Designing an antibody against the MPN domain of Clos_1766

A lysine in a loop near the end of the target chain lies where the two chains of the starting antibody meet, with a heavy-chain arginine against it and a light-chain aspartate pairing with its charge. The target is the MPN domain of UPF0758 protein Clos_1766 from Alkaliphilus oremlandii, and the binder is an antibody Fv.

Target sequence: KIKGPDDVSNLLMEEMRYLNKEIFNILLLTTKHDIIAIENISVGSLNASIVHPREVFNRAIKRSSSAIILAHNHPSGDPNPSGEDINITKRLIEAGNIIGISVLDHIIIGDGVYFSMKEHKLI

Starting design: VH: QVQLVQSGAEVKKPGSSVKVSCKASGYTATFPRMSWVRQAPGQGLEYLGYILPEIGDTNYNDKFKGRVTITADKSTSTAYMELSSLRSEDTAVYYCARTEVLSNGEEKEVWGQGTMVTVSS VL: DVVMTQSPLSLPVTLGQPASISCRSSQSVADDFGRNQLYWFQQRPGQSPRRLIYKVSNRDSGVPDRFSGSGSGTDFTLKISRVEAEDVGVYYCMQDLKFPYTFGQGTKLEIK

Predicted starting complex, target first:
Amino acid sequence: KIKGPDDVSNLLMEEMRYLNKEIFNILLLTTKHDIIAIENISVGSLNASIVHPREVFNRAIKRSSSAIILAHNHPSGDPNPSGEDINITKRLIEAGNIIGISVLDHIIIGDGVYFSMKEHKLI
Amino acid sequence: QVQLVQSGAEVKKPGSSVKVSCKASGYTATFPRMSWVRQAPGQGLEYLGYILPEIGDTNYNDKFKGRVTITADKSTSTAYMELSSLRSEDTAVYYCARTEVLSNGEEKEVWGQGTMVTVSS
Amino acid sequence: DVVMTQSPLSLPVTLGQPASISCRSSQSVADDFGRNQLYWFQQRPGQSPRRLIYKVSNRDSGVPDRFSGSGSGTDFTLKISRVEAEDVGVYYCMQDLKFPYTFGQGTKLEIK
Repeated sequence: KIKGPDDVSNLLMEEMRYLNKEIFNILLLTTKHDIIAIENISVGSLNASIVHPREVFNRAIKRSSSAIILAHNHPSGDPNPSGEDINITKRLIEAGNIIGISVLDHIIIGDGVYFSMKEHKLI
Repeated sequence: QVQLVQSGAEVKKPGSSVKVSCKASGYTATFPRMSWVRQAPGQGLEYLGYILPEIGDTNYNDKFKGRVTITADKSTSTAYMELSSLRSEDTAVYYCARTEVLSNGEEKEVWGQGTMVTVSS
Repeated sequence: DVVMTQSPLSLPVTLGQPASISCRSSQSVADDFGRNQLYWFQQRPGQSPRRLIYKVSNRDSGVPDRFSGSGSGTDFTLKISRVEAEDVGVYYCMQDLKFPYTFGQGTKLEIK
């Protein structure tokens, strides 16, 4: 069902582009990339203590997920990642590799635009 | 539109180093991925590595065994590639390329004019 | 490293006739969503490379519609429907799925 970053943007843009706070969600996926669930991990400014592998993968394991996609918004409307966004993503990828649940991408939602870390070769 | 202007041709002796610059002219608000590719005379294209200037991340082709260093100066929109311990087989044209990924997944890519580096005794 | 193998390496063509260049990768160049990270470049004599096609079949801006790309699995093809004099040069395929990114050997297109 999810065939690339465009599909994630199409699914989440209208719900996330107008929010005045950062919302960090994960899309929980089957082996065939069908969506099992979309779960909120945090509300408010993102940092490694709040978006921790323990929190993310607890949800993914409970749902028997094969893979996940990370998504969050920037209230500013600018979808470009911060250094912290990139660091959090790399840490989650490392944890996912150990646990056996792949992190396929991290999508940042801005105001009608998005940034895919996979498409930009950050991951 | 954005253009990449590289520094001029260089003649170097074996064992020395060369540093090639690549300046983006024409303004852009972003400093996307900058890549370095070389082409020995009469040969194909060989990828050296890249830098993501916004975060300073680099990746280097292990073929060059740590002889390549890629840096960027955001204030001047300039990327640099330094190749050390030069050998005659490093004689090549060195190109920089700028790859910008747009929100809709489209890519725009621009190449510099190339810099001839000749290594001879 | 992913090895990209082109054929033919030399391609003489009569003006106005079609040309076809094959590229084979040593392993899949598809990302996790099955999208192939395969590109085609043109290098005219004395010039820098220019990207023609990104992600198998999408033409870059300003590239004439006589250029088209196709392929699946590990086999990819660049086609020129009607060769013009300005098409003389060397054509390269390239993958950017797995670092180091790698190019094919090049196919030299000439007018005979």

However plausible, the structures and binding effects here are computed, not measured. Binder residues are marked heavy or light, and all others belong to the target. Numbering runs sequentially along each chain, without an antibody scheme. Each step edits the running best, initially the starting design.

Light Asn36, in CDR-L1, has no stable contact with the target. Is it true that with light Asn36Asp the binder no longer binds as well as the running best? Probably true, by prediction, and the edit is dropped. The aspartate makes no stable contact either. Contacts elsewhere come and go without clearly explaining the result.

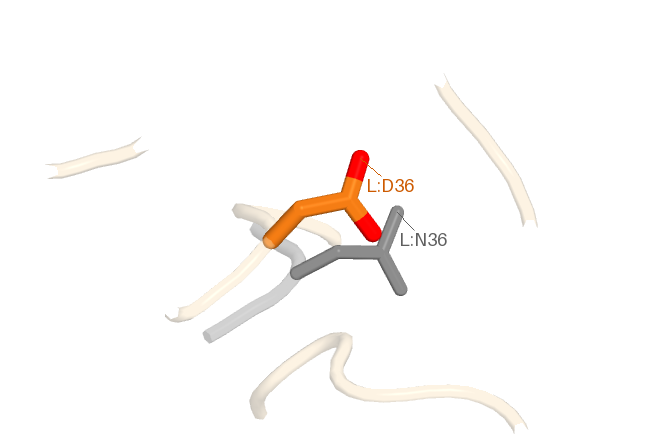
Light Asn36Asp, with the old side chain gray and the new one orange; target residues, blue in close-ups, are too distant to be drawn here. Each close-up shows one of several predicted models, with close polar atoms joined by dashes; the discussion ignores those that don't recur across predictions.

Heavy Asp57, in CDR-H2, forms a salt bridge with target Lys90. Does heavy Asp57Trp give better affinity than the running best has? No, predicted affinity is about equal, so aspartate stays. The tryptophan rests against target Ile86, Lys90 and Leu122, suggesting that nonpolar contact roughly repays the lost charge pair.

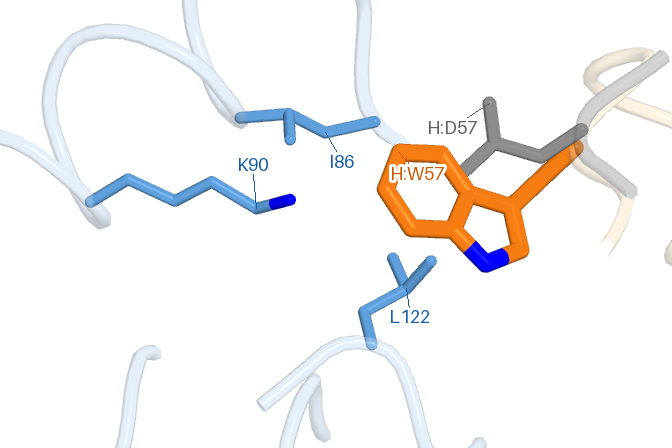
Heavy Asp57Trp beside target Ile86, Lys90 and Leu122.

Heavy Ile55, in CDR-H2, touches target Ile86, while heavy Gly105, in CDR-H3, grazes Tyr114 and Glu119. Is the heavy Ile55Thr + Gly105Arg variant a tighter or a looser binder? Neither; its modelled affinity is similar, and neither edit is kept. The threonine meets target Lys90, forming a backbone hydrogen bond, and the arginine only brushes Asp6. This may amount to an even trade.

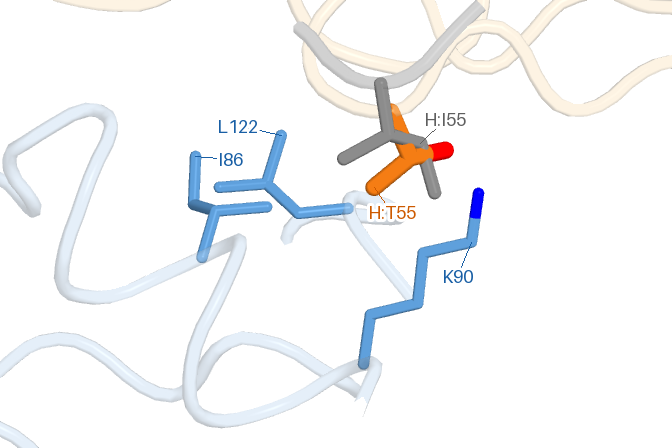
Heavy Ile55Thr with target Ile86, Lys90 and Leu122.

In CDR-H3, heavy Ser103 lies against target Val113, and heavy Gly105 still skims Tyr114 and Glu119. The heavy Ser103Trp + Gly105His variant and the running best bind about equally: true or false? False; the variant is predicted to bind better and becomes the running best. The tryptophan reaches target Pro79 and Asn80. The histidine sits against Tyr114 and Glu119, hydrogen bonding to the tyrosine's backbone and to the glutamate. These gains plausibly outweigh a lost salt bridge between light Lys55 and target Glu119, though neither edit can be credited alone.

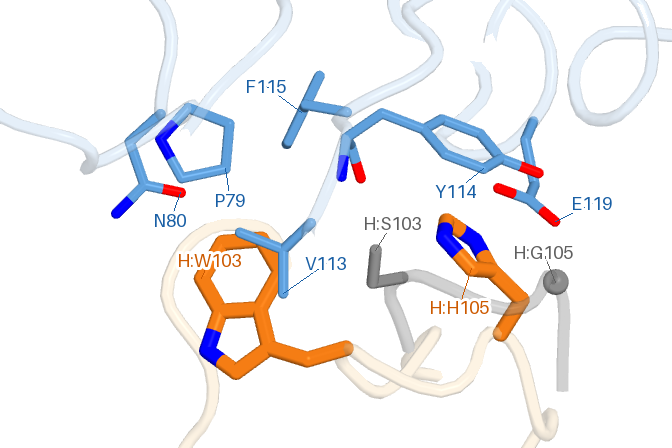
Heavy Ser103Trp + Gly105His among target Pro79, Asn80, Val113, Tyr114, Phe115 and Glu119.

Light Phe33, in CDR-L1, nestles among target Ile2, Lys3, Gly4, Ile69 and Leu104. Is binding lost with light Phe33Trp? No, it is predicted to be preserved, and without a gain phenylalanine stays. Tryptophan keeps those neighbours and adds target His33, so either aromatic ring seems able to cover this patch.

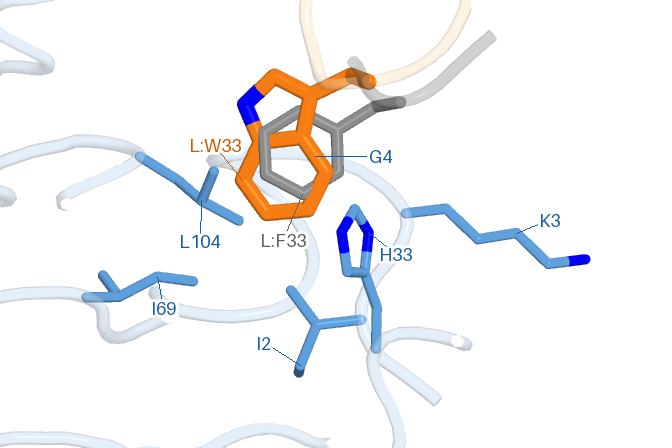
Light Phe33Trp with target Ile2, Lys3, Gly4, His33, Ile69 and Leu104.

Light Phe33 thus still covers that patch, and heavy His105 holds target Tyr114 and Glu119. Will the target be bound less tightly after heavy His105Asn + light Phe33Val? No, about equally tightly in the model, and the running best stands. The asparagine finds no lasting partner, and the valine retains only target Lys3. However, the binder shifts, and new contacts may compensate, including a hydrogen bond between the backbones of heavy Arg33 and target Lys121.

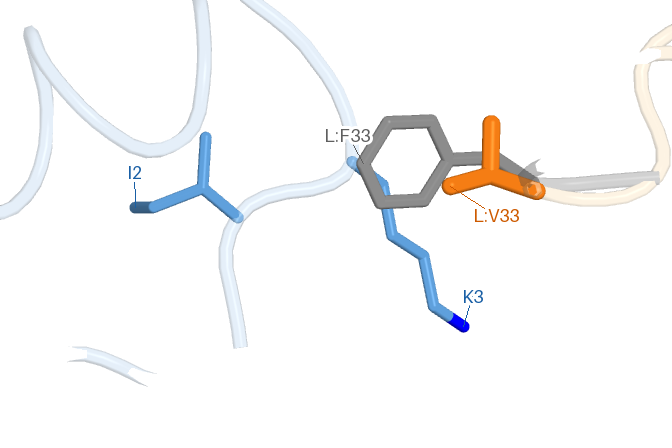
Light Phe33Val near target Ile2 and Lys3.

Heavy Val101, in CDR-H3, leans on target Glu119 and His120. True or false: with heavy Val101Lys, the binder no longer binds as well? False; it is expected to bind just as well, and valine is retained. The lysine keeps both contacts and forms a salt bridge with Glu119, as do light Arg35 and light Lys55. Heavy His105 loses its hold on that glutamate, so the new partners may simply replace an old one.

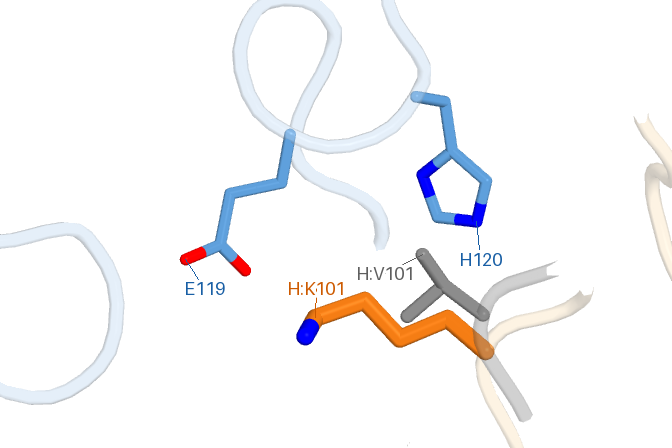
Heavy Val101Lys beside target Glu119 and His120.

In the running best, heavy His105 hydrogen bonds to target Glu119 and the Tyr114 backbone. Does heavy His105Arg give better affinity? No, predicted affinity is far poorer, and the edit is discarded. The arginine scarcely reaches target Gly112 and Val113, and the binder moves, taking heavy Phe31 off Pro81, Phe115 and Leu122. A long, charged side chain apparently cannot reproduce the histidine's fit, even with a glutamate nearby.

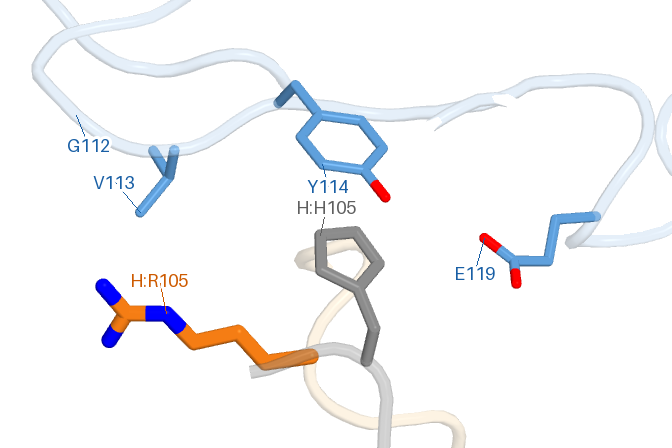
Heavy His105Arg with target Gly112, Val113, Tyr114 and Glu119.

Heavy His105 also lays its ring against target Tyr114 and Glu119. Is the heavy His105Phe variant a tighter or a looser binder? Much looser, by prediction, so histidine remains. The binder shifts, and the phenyl ring, which lacks histidine's hydrogen-bonding nitrogens, settles against target Met13, Gly112, Val113 and Tyr114. Lost hydrogen bonds may contribute, but cannot be the whole reason: the earlier asparagine variant, with its accompanying edit, loses them too at no clear cost.

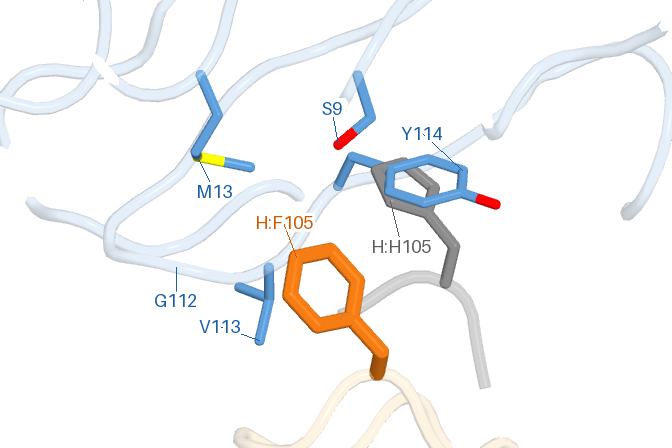
Heavy His105Phe with target Ser9, Met13, Gly112, Val113 and Tyr114.

Light Tyr101, in CDR-L3, makes only glancing contact with target Lys121. Is it true that the light Tyr101Glu variant and the running best bind about equally? True, as computed, and tyrosine stays. The glutamate forms no stable contact, and light Asp96 loses its backbone hydrogen bond to Lys121. An opposite charge presumably adds little unless it is placed to pair.

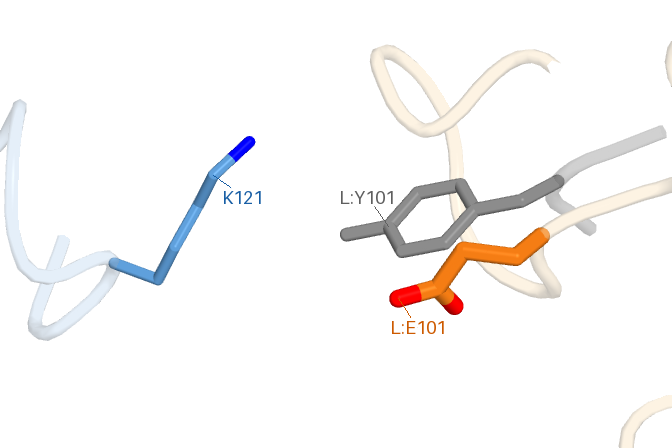
Light Tyr101Glu near target Lys121.

Light Arg35, in CDR-L1, hydrogen bonds to the backbone of target Lys3. Is binding lost with light Arg35Trp? No, predicted binding holds level, and the running best is unchanged. Tryptophan bonds to the same backbone, which suggests that this contact does not need a positive charge.

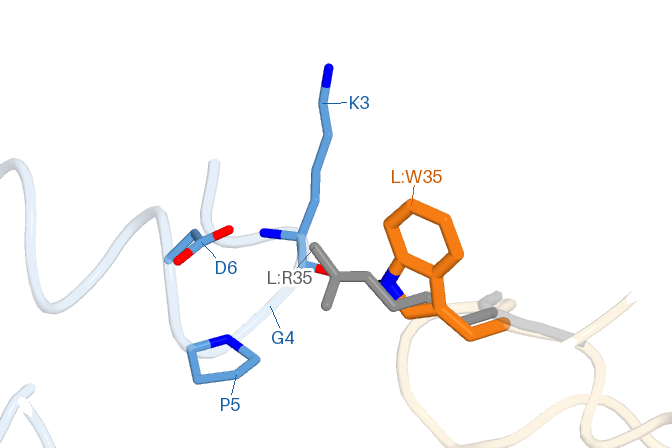
Light Arg35Trp with target Lys3, Gly4, Pro5 and Asp6.

Heavy Thr30, in CDR-H1, touches Asn80 in a target loop. Will the target be bound less tightly after heavy Thr30His? No, slightly more tightly in the prediction, and the edit is carried forward. Histidine touches the same asparagine, so the contacts do not explain the small gain.

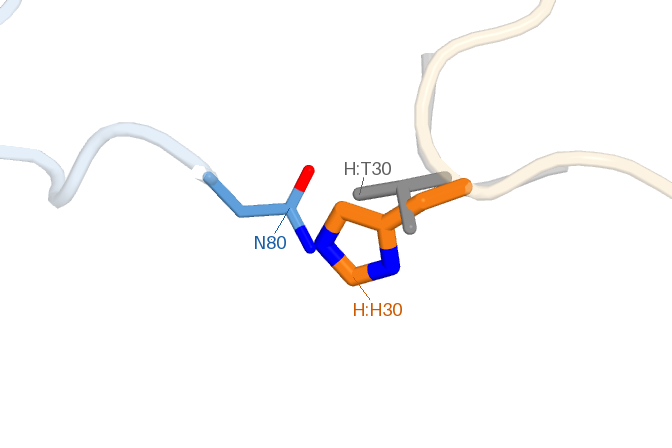
Heavy Thr30His beside target Asn80.

Heavy His30 now rests on target Asn80. True or false: with heavy His30Tyr, the binder no longer binds as well? False; it is predicted to bind better, and this variant becomes the running best. The binder repositions, with the tyrosine lying against target Phe115 and Leu122 and hydrogen bonding to His120. An aromatic ring tipped with a hydroxyl likely suits this nonpolar patch and its polar edge. Heavy Phe31 gives up the patch, while heavy Glu54 and heavy Ile55 gain contacts along the target helix bearing Ile86, which may also help.

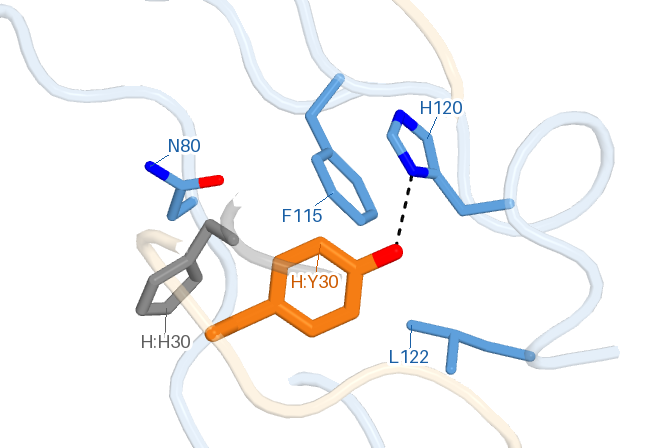
Heavy His30Tyr with target Asn80, Phe115, His120 and Leu122.

In this arrangement, heavy Ile55 spans target Gly83, Ile86, Asn87 and Lys90, while heavy Trp103 has no consistent partner. Does heavy Ile55Val + Trp103Gly give better affinity? No, computed affinity is about equal, and the pair is set aside. The valine keeps Gly83 and Ile86, and the glycine makes no lasting contact. The tryptophan therefore looks dispensable here, and a smaller nonpolar residue seems adequate against the helix.

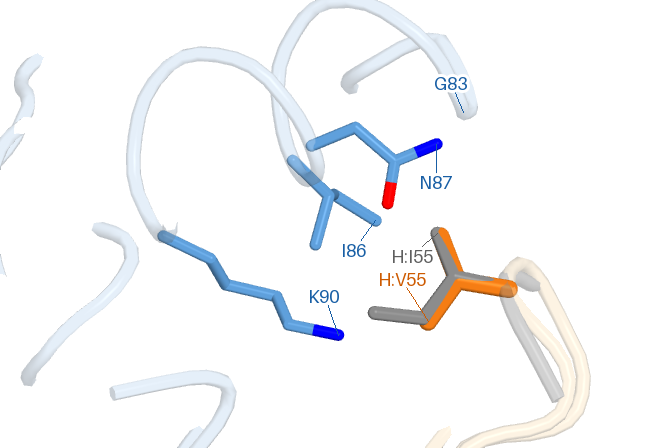
Heavy Ile55Val with target Gly83, Ile86, Asn87 and Lys90.

Heavy Ile55 still lies along that helix, from target Gly83 to Lys90. Is the heavy Ile55Thr variant a tighter or a looser binder? Looser, the model predicts, so isoleucine stays. Threonine retains only Ile86. It resembles valine in size but has a hydroxyl in place of a methyl, so this surface appears to prefer nonpolar contact. The same edit shows no net cost in its earlier pairing, perhaps because the isoleucine covers less of the helix in the starting arrangement.

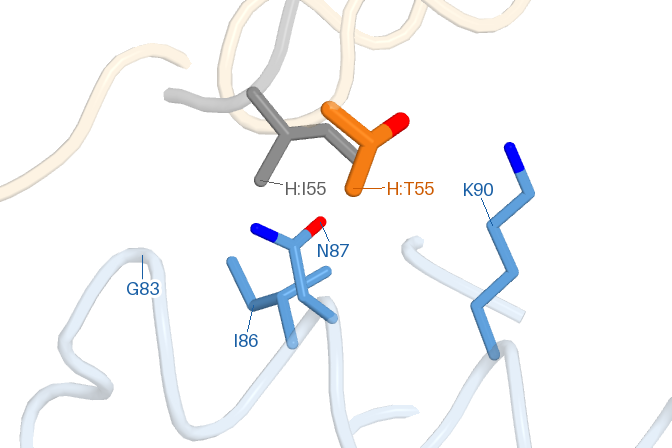
Heavy Ile55Thr with target Gly83, Ile86, Asn87 and Lys90.

The overall best design carries heavy Thr30Tyr + Ser103Trp + Gly105His, with the light chain unchanged. Its interface is confidently modelled, and it is predicted to bind far better than the starting design.

Final design: VH: QVQLVQSGAEVKKPGSSVKVSCKASGYTAYFPRMSWVRQAPGQGLEYLGYILPEIGDTNYNDKFKGRVTITADKSTSTAYMELSSLRSEDTAVYYCARTEVLWNHEEKEVWGQGTMVTVSS VL: DVVMTQSPLSLPVTLGQPASISCRSSQSVADDFGRNQLYWFQQRPGQSPRRLIYKVSNRDSGVPDRFSGSGSGTDFTLKISRVEAEDVGVYYCMQDLKFPYTFGQGTKLEIK

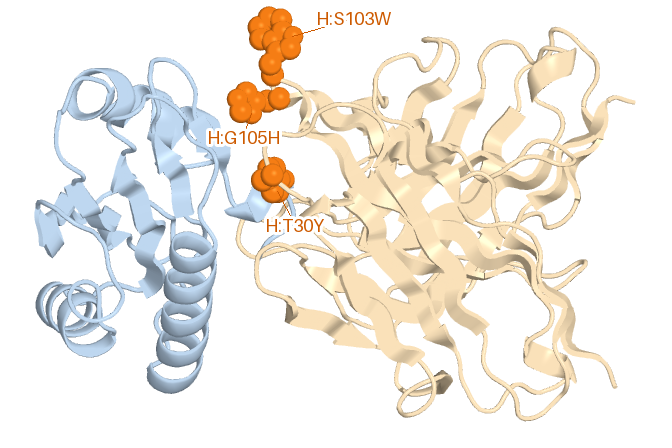
The whole final complex, with the target pale blue, the binder pale orange and side chains that differ from the start as orange spheres.

What, then, does this target want from a binder? The predictions favor rings that both pack and hydrogen bond: tyrosine at heavy 30 against target Phe115, Leu122 and His120, and histidine at heavy 105 against Tyr114 and Glu119. They also favor a branched nonpolar side chain at heavy 55 along the Ile86 helix. Around these, light Asp96 pairs with target Lys121, heavy Asp57 pairs with Lys90, heavy Val101 meets Glu119 and His120, and light Phe33 covers Lys3 and Leu104, although the last three positions tolerate the substitutions tried.

The predictions argue against replacing heavy His105 with arginine or phenylalanine, against threonine at heavy 55 in the final arrangement, and probably against aspartate at light 36. Extra bulk at heavy 57, light 33 or light 35 brings no expected gain, and neither does extra charge at heavy 101 or light 101.